Client: Which surface of the target does the binder cover?

Consultant: A mostly helical face of the Silvimonas anti-anti-sigma factor, where hydrophobic side chains lie among polar and charged ones. Nothing here is measured; structures and outcomes alike are predicted.

Client: The target sequence is: MQAILELAQPVAHIRLAGHFTWEGQRSFRQVTQDMLGHADIEAIHFDLARVESMDSTALGMLLLLHERAPGRAIVLHGLRADIREMVDIANTGGIFELR

The starting 75-residue minibinder is: MSERERRRKEREERREVREELLEIAKEIVKELRELFRKFEREEARNGGDDEAYDDFLKRARKFNEQFDEVLKKVQ

Here is the predicted structure of the unmutated complex.
């Protein structure tokens, strides 16, 4: 999985491509840890249009990011319909904004 | 069975499935939290723990199977 961080404070843009699964955890951790090192981020925008697959472990990684980034909005863009359905079921209380 | 009773039963089933999925997700988050703390300490020391990675990979397959099986109940 490829992960690219582009900062446009107070927004962090993270573009993911490929298979968002446990095998992508290193790329995900590296980009999100880099992003969290910037104190002036208020919202995190994930571009997921190039994500071909996503599993329950990837969902867990997004949920853990929410826990570690309190007060920052997490916005998910471009989810394929089947992936969006999975995320919607787990998105209790509007943890993620799905666009 | 009446239409109202059928709709109520369907809503209860969907809520139960959602609760099961959330319990699996909570387990995944708990394990990821502990594992990522370990990785952060080891990366600071110029190392990773390949055993912990492989152990979680095996559990990740089981999590995915459990999650997908529960998800099928509403699809």
């Amino acid at each position: 999985m490829q992960a690219i961080l582009e900062l446009a404070q107070p927004v962090a843009h993270i573009r993911l491509a490929g298979h968002f699964t446990w095998e992508g955890q290193r790329s995900f951790r590296q980009v999100t840890q880099d992003m969290l090192g910037h104190a002036d981020i208020e919202a995190i925008h994930f571009d997921l249009a190039r994500v071909e697959s996503m599993d329950s472990t990837a969902l867990g990684m997004l949920l853990l990011l929410h826990e570690r980034a309190p007060g920052r909005a997490i916005v998910l863009h471009g989810l394929r319909a089947d992936i969006r359905e999975m995320v919607d079921i787990a998105n209790t209380g509007g943890i993620f904004e799905l666009r | 069975m009446s239409e109202r009773e059928r709709r109520r039963k369907e809503r209860e089933e969907r809520r139960e499935v959602r609760e099961e999925l959330l319990e699996i997700a909570k387990e995944i988050v708990k394990e990821l939290r502990e594992l990522f703390r370990k990785f952060e300490r080891e990366e600071a020391r110029n190392g990773g723990d390949d055993e912990a990675y492989d152990d979680f990979l095996k559990r990740a397959r089981k999590f995915n199977e459990q999650f997908d099986e529960v998800l099928k109940k509403v699809q």

If it acquires L32S, R33W and A60H, which way does binding move?

Consultant: Sharply downward, the prediction says. On binder helix 1, serine gives up leucine's packing against target W22, G60 and M61, and tryptophan loses the salt bridge to target E67. On helix 2, histidine meets target T57 instead of W22. The binder shifts, and no single edit can be blamed.

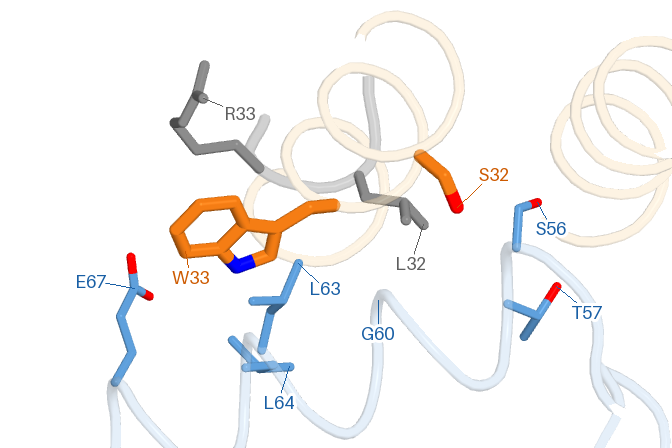
R33W and L32S near target S56, T57, L64 and E67, with old side chains gray, new ones orange and target residues blue. In every panel, a dashed line is a polar contact in that particular model; the text follows the consensus of the predictions, so the two can differ.

Client: Could F67D cost the binder some grip?

Consultant: Yes, the predicted grip loosens greatly. Binder F67, on helix 2, rests against target S56, L59 and M86. With aspartate, no reliable binding arrangement emerges, probably because a small, charged group suits that largely greasy patch poorly.

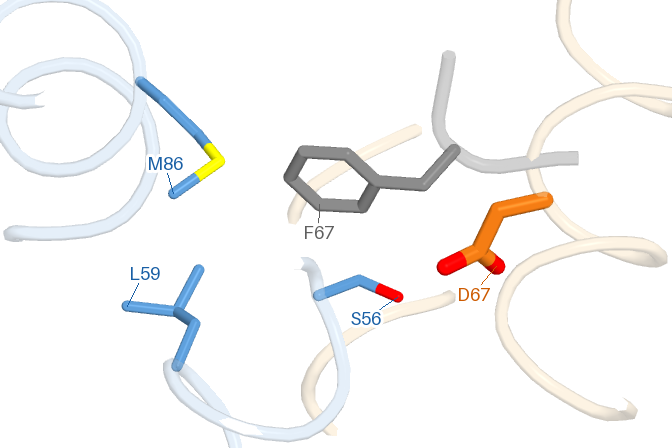
F67D on the earlier pose, beside target S56, L59 and M86.

Client: Does binding rise after R18N, F39Y and F63Y?

Consultant: No, predicted binding stays about flat. Asparagine lets go of target I89, binder position 39 moves from target R29 to W22 and Q25 as the pose shifts, and binder position 63 loses only a glancing contact. The starting design remains the running best.

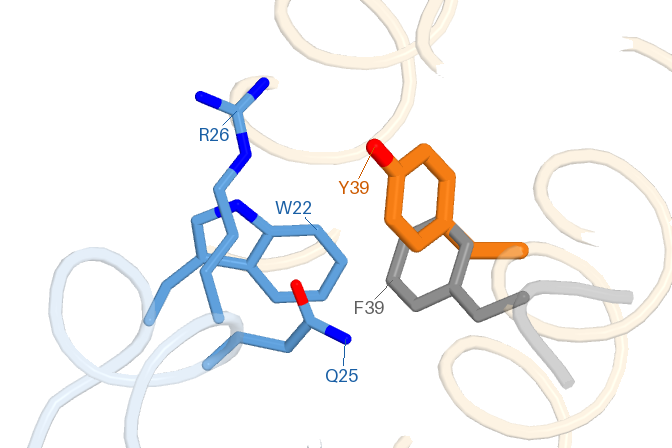
F39Y beside target W22, Q25 and R26.

Client: Choose one label for L32R, F39P and E40D: beneficial, detrimental or neutral.

Consultant: Strongly detrimental in the prediction, with no dependable pose. Arginine puts charge where leucine meets target W22 and M61, proline may disrupt helix 1, and aspartate shortens the acid paired with target R68. Any of these could contribute.

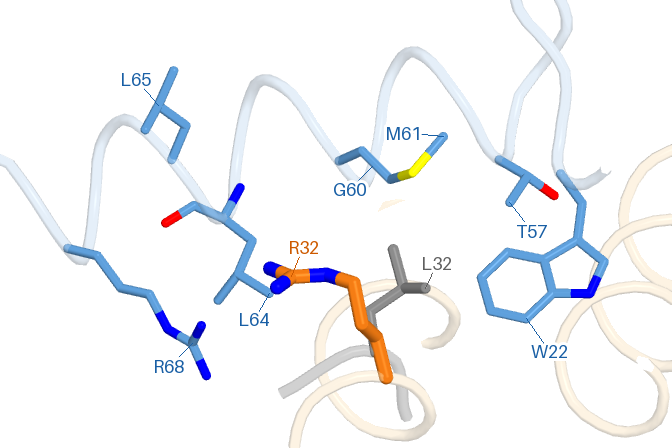
L32R on the earlier pose, near target W22, G60 and M61.

Client: Gain, loss or no change from L57K?

Consultant: A predicted gain. Like leucine, this helix 2 lysine lies against target W22, but it adds a salt bridge to target E23. Its hydrocarbon stem and charged tip plausibly satisfy both neighbors, though the pose also shifts. L57K is carried forward.

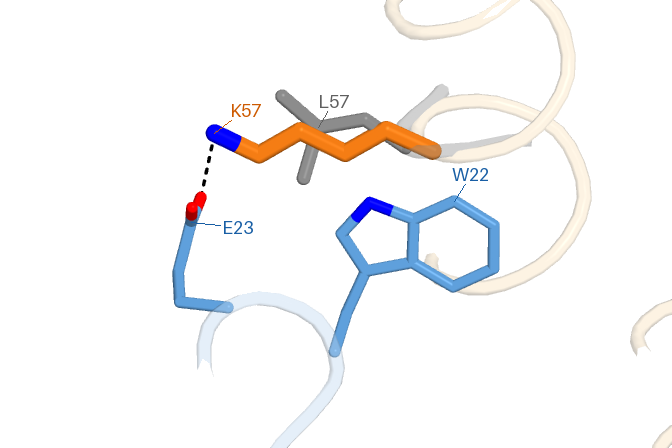
L57K beside target W22 and E23.

Client: Is A25G a gain-of-affinity edit?

Consultant: No, computed affinity is essentially unchanged. Alanine and glycine both merely graze target I89 from helix 1, so little seems at stake. Alanine stays.

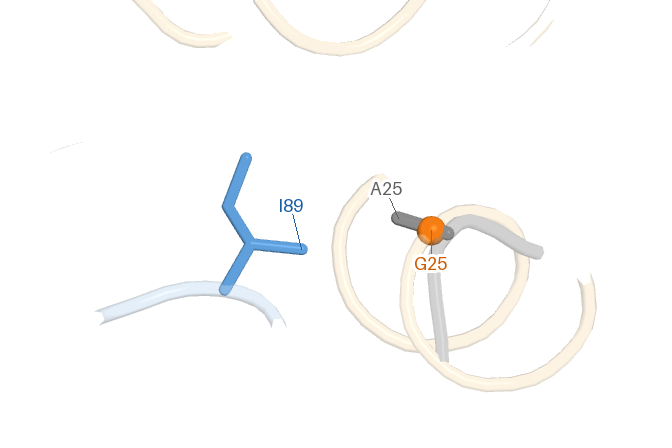
A25G beside target I89.

Client: Suppose the running best acquires L32K, Y53S and N64R. Where does binding go?

Consultant: Far downward, by prediction, leaving no trustworthy pose. In the running best, binder L32 sits against target S56 and T57, binder Y53 hydrogen-bonds to target W22, and binder N64 to target S56. Two long cations and a lost ring may disrupt all three sites.

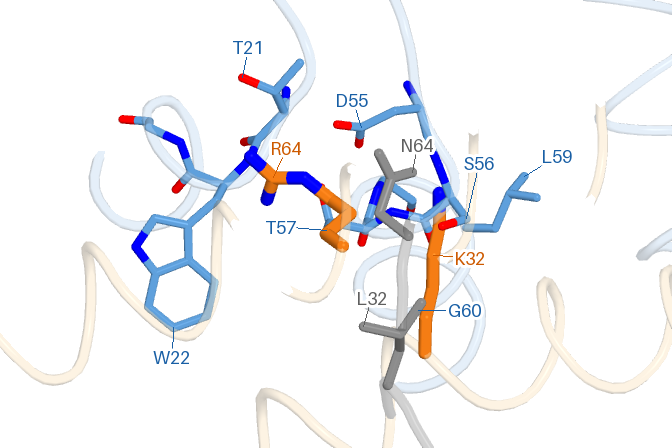
N64R and L32K on the earlier pose, near target D55, S56 and T57.

Client: Could R33M, R37N and E40D weaken the hold?

Consultant: Yes, the modelled hold loosens. Both helix 1 arginines form salt bridges with target E67. Their replacements still touch target L64 but lose those bridges, while aspartate keeps its pairing with target R29 and R68. Leaving target E67 without either partner may be the cost.

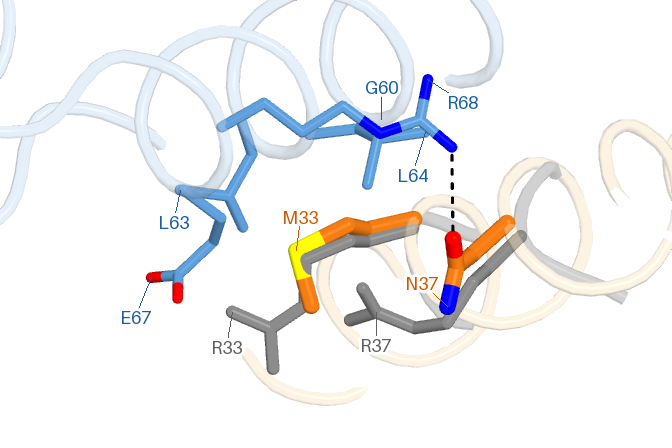
R33M and R37N near target L63, L64, E67 and R68.

Client: Tell me whether binding rises after R33V, F39Q and E43D.

Consultant: No, it is expected to stay level. Valine touches target G60 and L63 without bridging to E67, glutamine loses the ring's contact with target W22, and aspartate keeps the bridge to target R29 but not R26. New contacts elsewhere may compensate. None of these edits is kept.

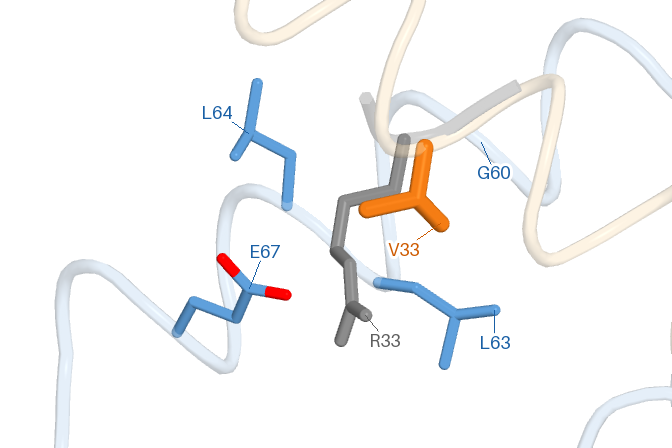
R33V near target G60, L63, L64 and E67.

Client: Are K26R, G48E and N64D together beneficial, detrimental or neutral?

Consultant: Beneficial, as predicted. The arginine trades contact with target T92 for a hydrogen bond to the backbone of target I89. In the binder's loop, glutamate forms a salt bridge with target R26, which glycine hardly reaches. Aspartate preserves the hydrogen bonds to target S56, despite the like charge of target D55 nearby. All three carry forward, with the credit unresolved.

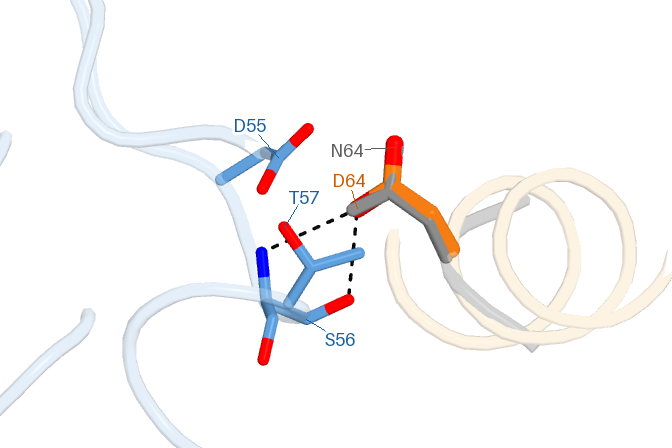
N64D beside target D55, S56 and T57.

Client: Gain, loss or no change from A25R, E43M and F56R?

Consultant: A large predicted loss, with no convincing placement of the binder. Methionine cannot replace glutamate's bridges to target R26 and R29, and F56R removes a ring from target W22. A25R adds bulk near target I89. Their separate effects are unknown.

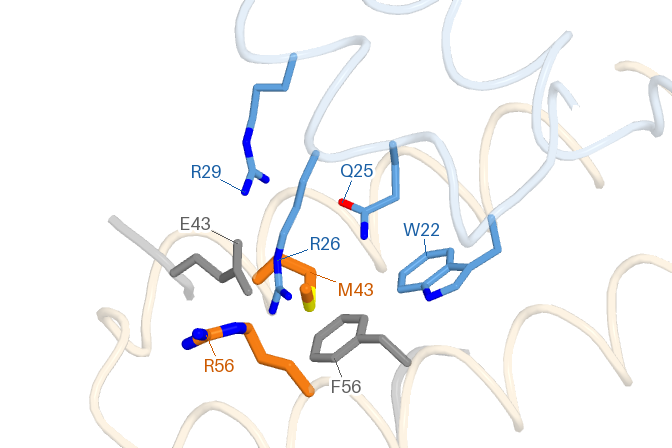
E43M and F56R on the earlier pose, near target W22, R26 and R29.

Client: Does E40W improve affinity?

Consultant: No, it greatly reduces predicted affinity, and the pose becomes uncertain. Binder E40 lies against target R29 and pairs with target R68. A bulky, neutral ring forfeits that attraction and may crowd the site.

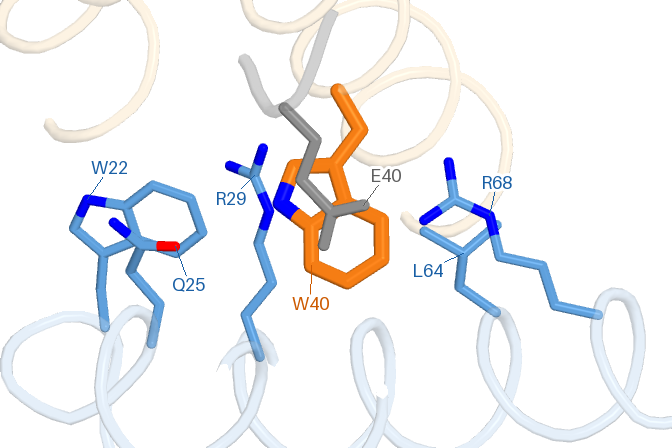
E40W near target R29, L64 and R68.

Client: If the running best takes on R33A, F36L and E48Y, where does binding move?

Consultant: Probably nowhere; the prediction is flat. Alanine drops a bridge to target E67, leucine retains the ring's contacts with target W22, G60 and M61, and tyrosine replaces the salt bridge to target R26 with a hydrogen bond. Enough seems preserved, but the running best stands.

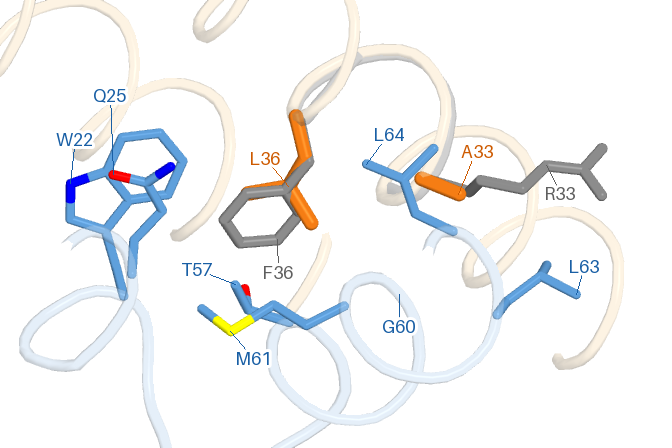
F36L and R33A near target W22, G60, M61 and L63.

Client: Could L22R, R37P and A60L cost some grip?

Consultant: Yes, the computed grip loosens greatly, and the binder shifts. Arginine swaps packing against target I89 for hydrogen bonds to its backbone and to target T92. Proline loses the bridge to target E67 and may distort helix 1. Leucine, like alanine, touches target W22 but needs more room.

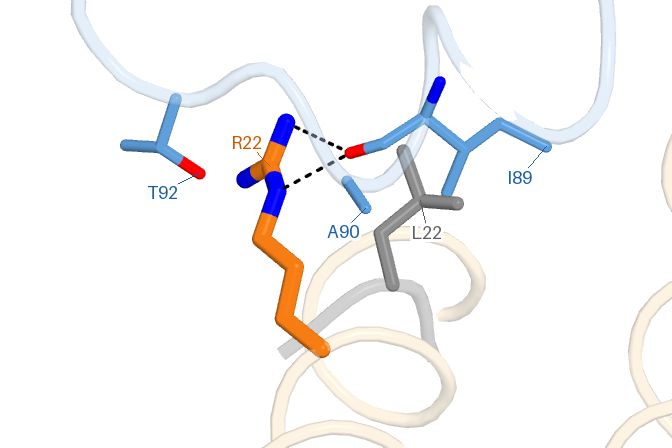
L22R beside target I89, A90 and T92.

Client: Does binding rise after E43R?

Consultant: No, predicted binding falls steeply. On helix 1, glutamate bridges to target R26 and R29. Arginine hydrogen-bonds to target Q25 but puts positive charge beside target R29, so attraction likely turns into repulsion.

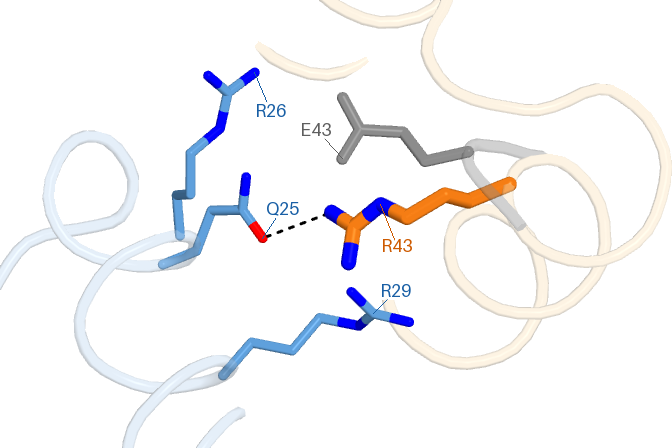
E43R beside target Q25, R26 and R29.

Client: Which label fits V29I, R33F and F36D: beneficial, detrimental or neutral?

Consultant: Severely detrimental in the prediction, with no credible pose. Binder F36 nestles among target W22, Q25, T57, G60 and M61, where burying an acid is probably costly. Still, V29I adds bulk near target L59 and A90, and R33F removes a bridge, so the cause is not isolated.

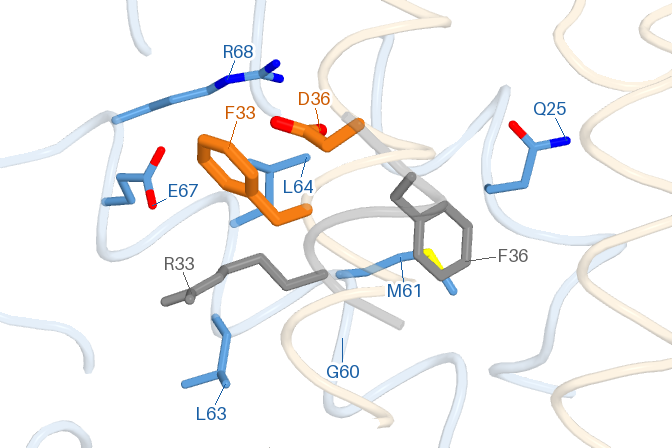
F36D and R33F on the earlier pose, near target G60, M61, L64 and E67.

Client: Which design is best overall?

Consultant: The one carrying K26R, G48E, L57K and N64D, predicted to be far better than the start, with a confidently modelled interface: MSERERRRKEREERREVREELLEIAREIVKELRELFRKFEREEARNGEDDEAYDDFKKRARKFDEQFDEVLKKVQ

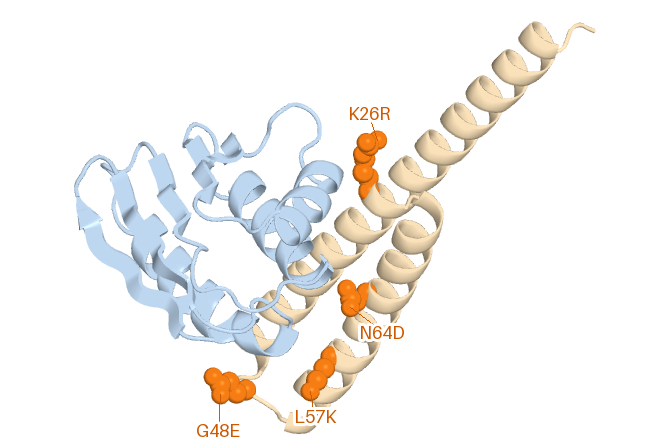
The final complex, with the target pale blue, the binder pale orange and side chains that differ from the start as orange spheres.

Client: What does this target want from a binder?

Consultant: The predictions favor a hydrophobic center: binder F67 against target L59 and M86 and, judging from combined edits, leucine at binder position 32, phenylalanine or leucine at 36, and binder Y53, F56 and A60 around target W22.

Around it, they favor complementary charges: acids at binder positions 40 and 43 facing the target's arginines, binder K57 beside target E23, and probably binder R37 for target E67. Binder positions 33 and 39 appear more forgiving. They disfavor charge in the center, a bulky ring at binder position 40, a positive charge at 43 and, less certainly, proline in helix 1.